Researcher: To settle on YxkA, an uncharacterized Bacillus subtilis protein, a minibinder must replace surface water with contacts that repay its removal. Which side chains can do that?

The target is: MNIYVEANPYLHDKYSKYADEKYKREGNPFVSFPIHFDDIPSGAKTLALTFIDHDAIPVCGFSWIHWTAANIPAYIGELPEHASEERQDLMIQGQNSFASPLAGSNDPKVIHQYCGPTPPDKDHAYTLTVYALDAELNLQPGFYLNELYQEMKEHILAETSIELLARV

The starting binder is: MSPHVAEVVEVIAAHDDELEREAREAAEEDAGNGEARFFRLAAVLLRLRERYPGSERVREVVAKAGL

Computed backbone of the complex, before any changes:
């Protein structure tokens, strides 16, 4: 299974810190990048994804969750640009780390969909992981990452990760 | 400023003038930089807990922040 996101070498500004203000909510980039999927294993029914900043660990003590989604049609080929908000018919989306008490957001359009990279100290590598699953998962919108991992148990046919750079 | 961030700043202000200044500076950061605000406020709260380990209000606000 292969995944592709266009970057050169950085994730395009539209999806990250330097996006135009009209593409931000509470200063957070909300336009999700397109994702291309290839070589999906036979028997796959759905895809799930996580988009996590592990380079946040030296800054705050834990990884920062930017996006989680599940129940994506396995053979869709592509999630188009802005799918997180404009194609919610294609997926169920979880809660990201901007919902944490000190981050302070309670807007579902920030905390329950794609929230783009805004690295505070240096360039960060953001890990996009895609899972091919043999089942549709029993999740509700706003699900937690641990609930996603629990529901994926015994259903994972393939797992692929890529790193996407975002500039400080 | 969110109601939770405002509550955190008020508890800090009740205990320590130095930490209050740091917390207010962190709370005034651009709203679009919630990750950086979290880091600065979390650091202040951990120092507050270290300085005032006997304060129940400090323990409560630190726990509510997930620390």
């Amino acid at each position: 299974m292969n995944i592709y996101v266009e970057a050169n070498p950085y994730l395009h500004d539209k999806y990250s810190k330097y996006a135009d203000e009209k593409y931000k909510r509470e200063g957070n980039p909300f336009v999700s990048f397109p994702i291309h999927f290839d070589d999906i294993p036979s028997g796959a029914k759905t895809l799930a994804l996580t988009f996590i900043d592990h380079d946040a660990i030296p800054v705050c003590g834990f990884s920062w969750i930017h996006w989680t989604a599940a129940n994506i049609p396995a053979y869709i080929g592509e999630l188009p640009e802005h799918a997180s908000e404009e194609r919610q018919d294609l997926m169920i989306q979880g809660q990201n780390s901007f919902a944490s008490p000190l981050a302070g957001s309670n807007d579902p359009k920030v905390i329950h969909q794609y929230c783009g990279p805004t690295p505070p100290d240096k360039d960060h590598a953001y890990t996009l992981t895609v899972y091919a699953l043999d089942a549709e998962l029993n999740l509700q919108p706003g699900f937690y990452l641990n609930e996603l991992y629990q529901e994926m148990k015994e259903h994972i046919l393939a797992e692929t990760s890529i790193e996407l750079l975002a500039r400080v | 400023m969110s109601p939770h961030v405002a509550e955190v700043v008020e508890v800090i202000a009740a205990h320590d003038d130095e930490l209050e200044r740091e917390a207010r500076e962190a709370a005034e950061e651009d709203a679009g930089n919630g990750e950086a605000r979290f880091f600065r406020l979390a650091a202040v709260l951990l120092r507050l807990r270290e300085r005032y380990p006997g304060s129940e209000r400090v323990r409560e606000v630190v726990a509510k922040a997930g620390l």

Modeller: Every effect here comes from comparing computed interfaces, so neither structures nor outcomes are measured. Each variant faces the baseline, the best design so far.

Researcher: The starting binder has no reliable placement, so its contacts are unknown. Is Glu35Met/Lys64Val, in helices 3 and 4, predicted to at least match it?

Modeller: Yes, it edges ahead and becomes the baseline. Its placement remains uncertain, so contacts cannot explain the slight gain.

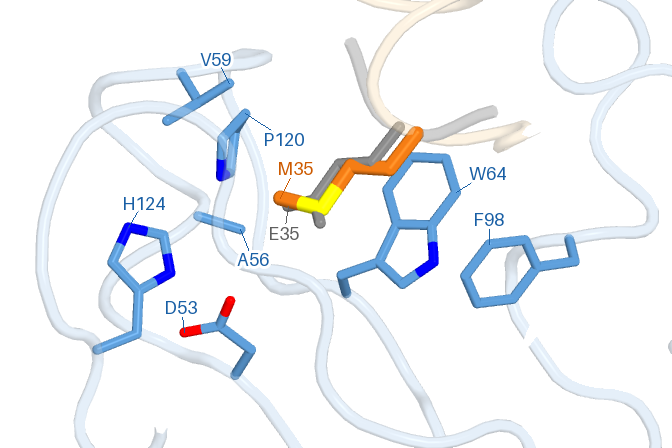
Glu35Met near target Val59, Trp64 and Pro120, with the old side chain gray, the new one orange and target residues blue. Dashes in these pictures mark polar contacts in a single prediction; a bond that most other predictions lack is treated as absent in the text.

Researcher: Still without known contacts, would Gly34Ala/Phe38His/Phe39Ala/Leu46Arg in helix 3 give a firmer hold?

Modeller: Yes, the predicted hold is firmer, and all four changes stay. The binder now has a defined position. Its Ala34 meets target Phe98 and Ala103, and its Ala39 meets target Val59 and Cys60. Its His38 lies against target Phe62, Trp64 and Leu102 and hydrogen-bonds to Ser100, while its Arg46 finds no lasting partner. Smaller side chains at 38 and 39 may let the helix approach, but no single change can take the credit.

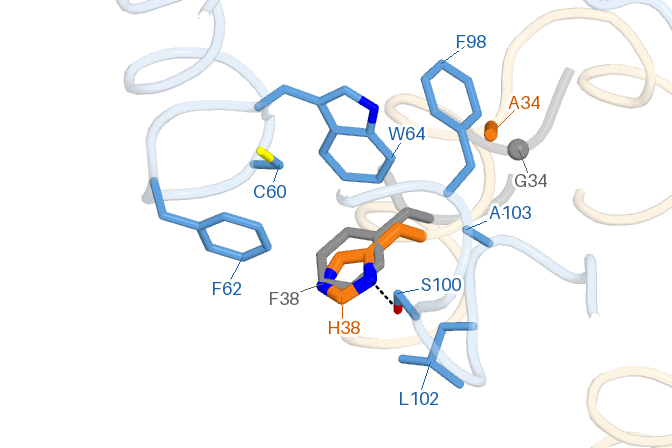
Phe38His and Gly34Ala with target Phe62, Trp64, Phe98, Ser100 and Leu102.

Researcher: In helix 1, binder His4 rests on target Pro101. Is His4Phe harmful or helpful?

Modeller: Slightly helpful in the prediction, and it is kept. Phenylalanine rests on the same proline, perhaps suiting its nonpolar ring better. Binder Ser2 loses a hydrogen bond to the target's Gly104 backbone, and binder Val8 leaves target Leu102.

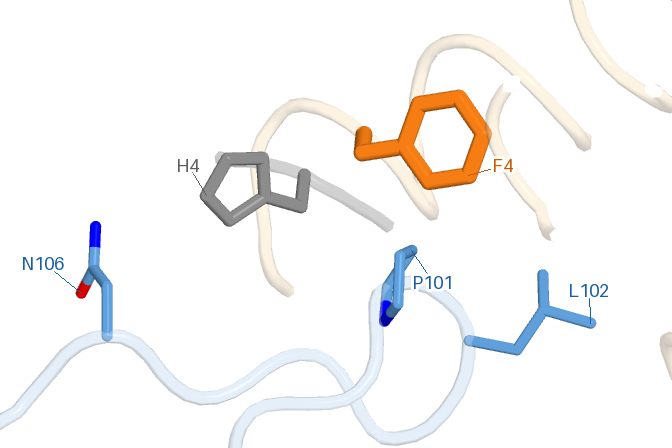
His4Phe beside target Pro101 and Leu102.

Researcher: Gly32, in a binder loop, grazes target Glu26 and Gly27. True or false: Gly32Asp costs some binding.

Modeller: False; predicted binding is about the same, and the baseline stands. Aspartate sits against target Gly27, apparently adding little.

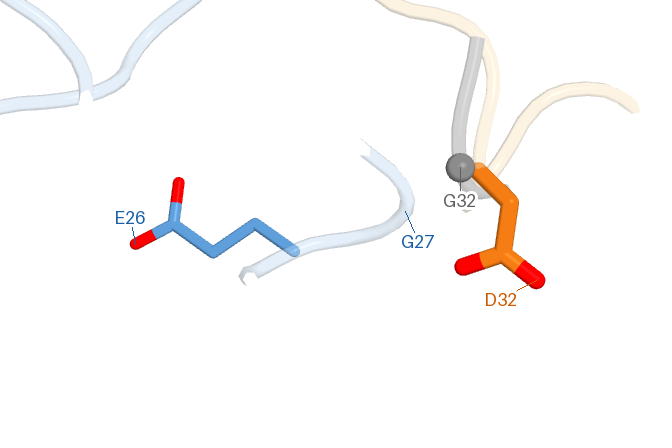
Gly32Asp beside target Glu26 and Gly27.

Researcher: Binder Ala36, in helix 3, only just reaches target Pro120. Does Ala36Met meet the baseline's standard?

Modeller: It surpasses it in the model and is carried forward. Methionine makes fuller contact with that proline, which probably outweighs binder Ala39 losing touch with target Val59.

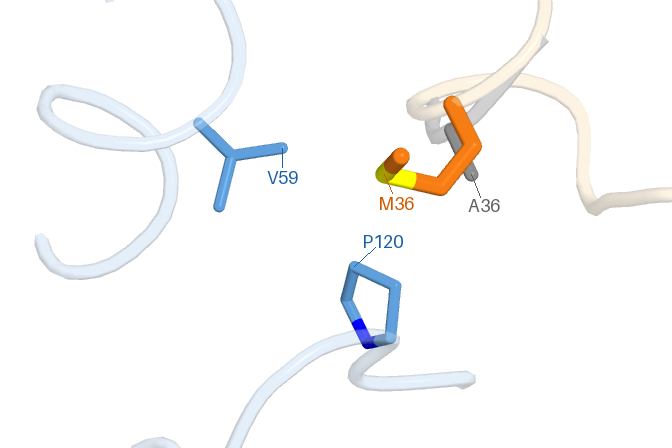
Ala36Met with target Val59 and Pro120.

Researcher: Binder loop residue Asn33 hydrogen-bonds to the target's Thr118 backbone, and binder Met35 nestles among target Ala56, Val59, Cys60, Trp64 and Pro120. Would Asn33Gln/Met35Ile hold more firmly?

Modeller: No, the computed hold is much as before, so neither change stays. Glutamine leans on target Pro120 without the old hydrogen bond, and isoleucine loses target Ala56 and Pro120. Gains elsewhere may compensate, including a hydrogen bond from the binder's Gly32 backbone to target Thr118.

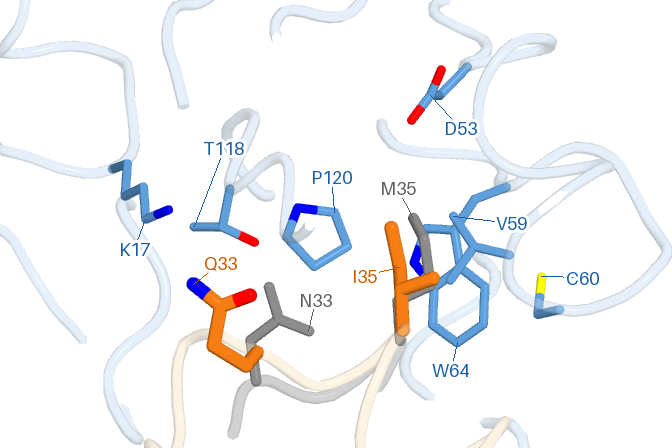
Met35Ile and Asn33Gln with target Val59, Trp64, Thr118 and Pro120.

Researcher: Binder loop residue Glu29 has no stable contact, whereas binder His38 touches target Phe62, Trp64 and Leu102 and bonds to Ser100. Does Glu29Arg/His38Met help or harm the complex?

Modeller: It is predicted to harm it and is dropped. Arginine finds no steady partner. Methionine adds target Cys60 and Ala103 but loses the Ser100 hydrogen bond, and binder Arg37 loses its bond to the target's Ala103 backbone. Extra nonpolar contact may not replace those bonds, although the two changes cannot be separated.

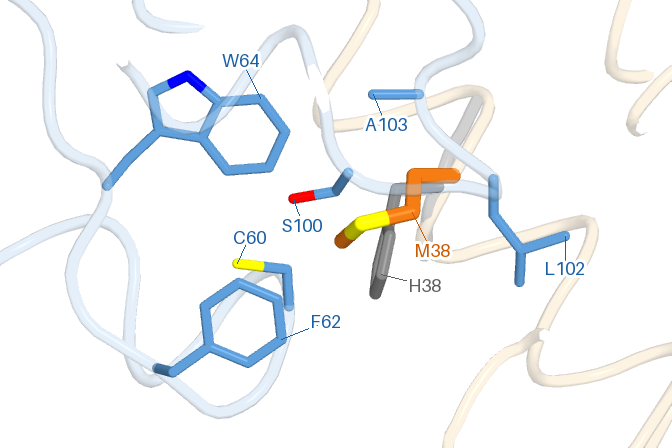
His38Met among target Phe62, Trp64, Ser100 and Leu102.

Researcher: Binder Ala42, in helix 3, brushes target Leu102. True or false: Ala42Tyr sacrifices binding.

Modeller: True, modelled binding falls, so alanine stays. Tyrosine lies against that leucine and binder Ala39 regains target Val59, so the contacts don't explain the loss. The ring may be too bulky here.

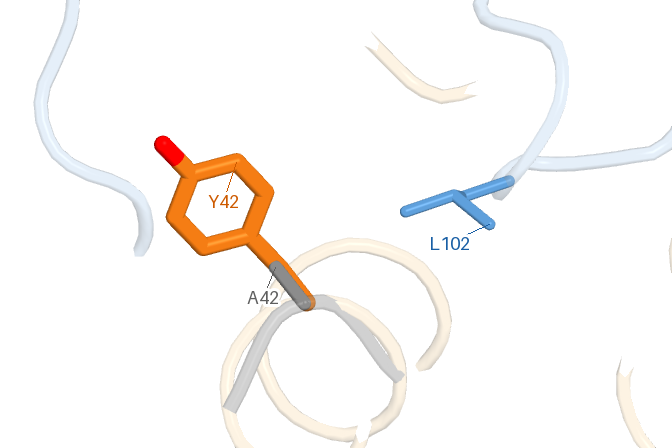
Ala42Tyr beside target Leu102.

Researcher: Binder Val5, in helix 1, also touches target Leu102. I need something at least as good as the baseline. Does Val5Ile qualify?

Modeller: Yes, it is predicted to be better and becomes the baseline. The partner is unchanged, but the extra carbon may fit against it more snugly.

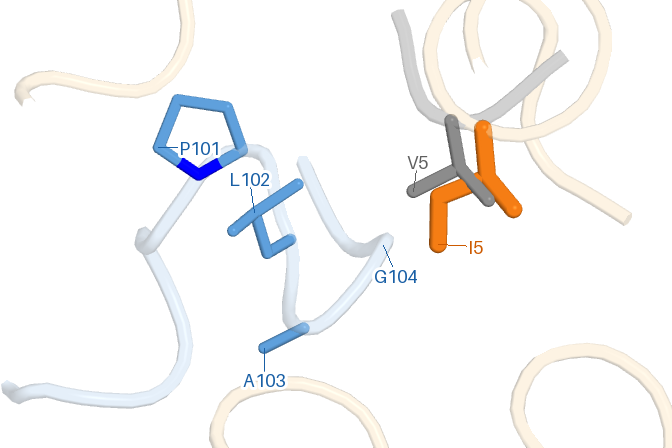
Val5Ile with target Pro101, Leu102 and Ala103.

Researcher: Further along helix 1, Ile12 makes no persistent target contact. Would Ile12Val tighten the hold?

Modeller: Slightly, by prediction, and it is kept. Valine has no steady target contact either, but a hydrogen bond appears between the backbones of binder His38 and target Leu102. A small shift in the binder's helices could be responsible.

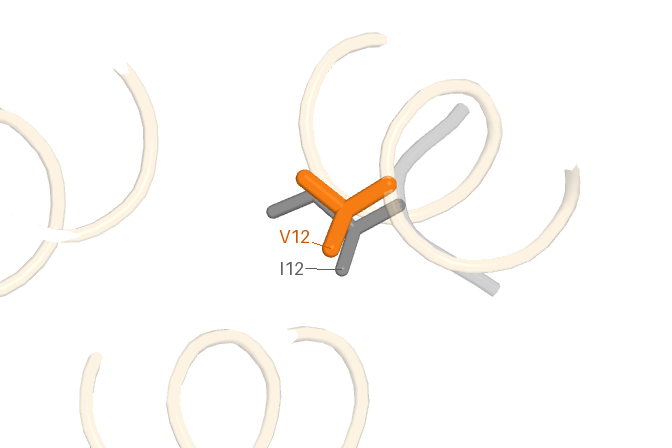
Ile12Val, with no target residue close enough to be drawn.

Researcher: Binder Met36 rests on target Pro120, and binder Ala65, in helix 4, on target Leu102. Is Met36Val/Ala65Met helpful or harmful?

Modeller: Harmful in the model, so the baseline stands. Valine still touches the proline, and the new methionine reaches target Pro101 as well as Leu102, but binder His38 loses its backbone bond. That loss, or valine's poorer fit to a helix, may outweigh the added contacts.

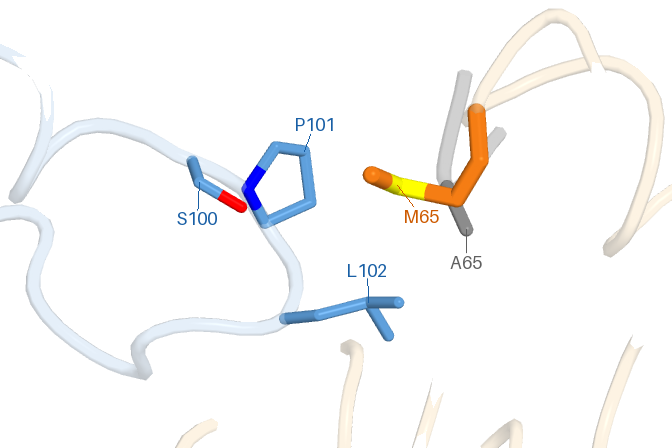
Ala65Met with target Ser100, Pro101 and Leu102.

Researcher: In this baseline, binder Asn33 just skims target Pro120. True or false: Asn33Leu weakens binding.

Modeller: True, predicted binding weakens, and asparagine remains. Leucine contacts the proline more fully and the backbones of binder Gly32 and target Gly27 form a hydrogen bond, but the backbone bond of binder His38 disappears. Glutamine was tolerated in a paired variant, so this loop position may prefer a polar side chain.

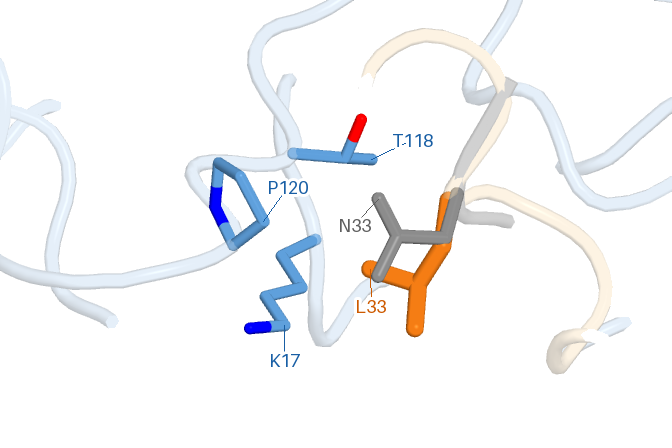
Asn33Leu with target Lys17, Thr118 and Pro120.

Researcher: Binder Gly32 lightly touches target Glu26, Gly27 and Thr118, while binder Ala34 sits on target Phe98. Does Gly32Ser/Ala34Trp at least equal the baseline?

Modeller: No, it falls far short in the prediction and is set aside. Serine meets target Gly27 and bonds through its backbone to Thr118. Tryptophan spreads across target residues including Asn28, Trp64 and Phe98. However, target Leu102 loses its contact with binder Ile5 and its backbone bond with binder His38, suggesting that the large ring props the binder out of position.

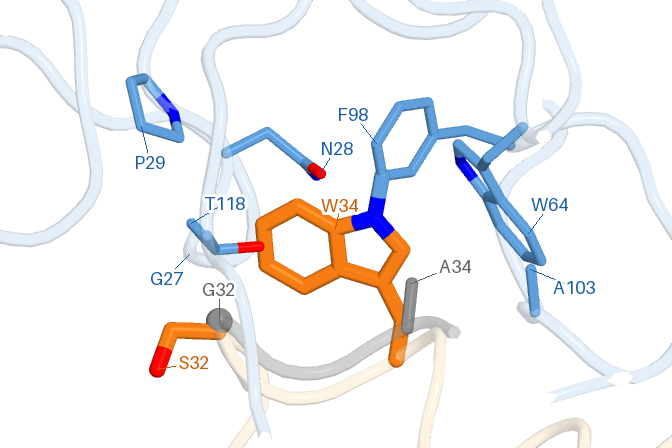
Ala34Trp and Gly32Ser with target Gly27, Asn28, Trp64, Phe98 and Thr118.

Researcher: With binder Ala34 on target Phe98 and binder Met36 on target Pro120, would Ala34Arg/Met36Arg grip more firmly?

Modeller: No, the predicted grip is far weaker, and neither change is kept. Binder Arg34 forms a salt bridge with target Glu26, and both arginines hydrogen-bond to the target's backbone while keeping the old partners. Yet binder Arg37 and His38 lose their bonds to that backbone. Fitting bulky, charged groups against nonpolar rings probably costs more than the new bonds return.

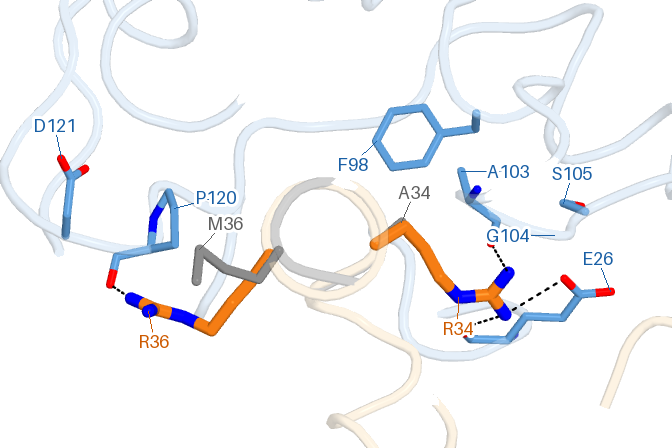
Ala34Arg and Met36Arg with target Glu26, Phe98, Ala103 and Pro120.

Researcher: Which design comes out best overall?

Modeller: The one carrying His4Phe/Val5Ile/Ile12Val/Gly34Ala/Glu35Met/Ala36Met/Phe38His/Phe39Ala/Leu46Arg/Lys64Val. It is predicted to be far better than the start, with a confidently modelled interface.

Its sequence is: MSPFIAEVVEVVAAHDDELEREAREAAEEDAGNAMMRHARLAAVLRRLRERYPGSERVREVVAVAGL

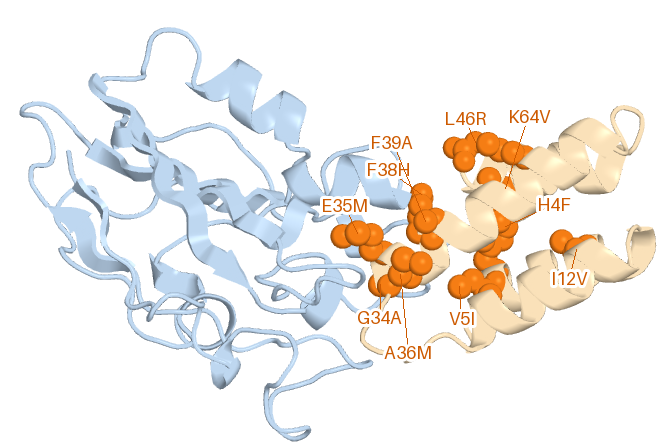
The final complex, with the target pale blue, the binder pale orange and side chains that differ from the start as orange spheres.

Researcher: What does this target want from a binder?

Modeller: The predictions favor a mostly nonpolar face centered on helix 3. Binder Met35 fills the patch around target Val59 and Trp64, though isoleucine seems tolerable, and binder Met36 covers target Pro120. Binder Phe4 meets target Pro101, while binder Ile5, Leu41, Leu45 and Ala65 surround target Leu102. Polar anchoring comes from binder His38, bonded to target Ser100 and the Leu102 backbone, and binder Arg37, bonded to the target's Ala103 backbone.

They also favor small side chains at binder positions 34, 39 and 42, and a polar one at 33. They disfavor bulk at 34, arginine or valine at 36 and methionine at 38, though those lessons, like that for 39, come from combined changes. Above all, they argue against adding contacts at the expense of the hydrogen bonds around binder His38.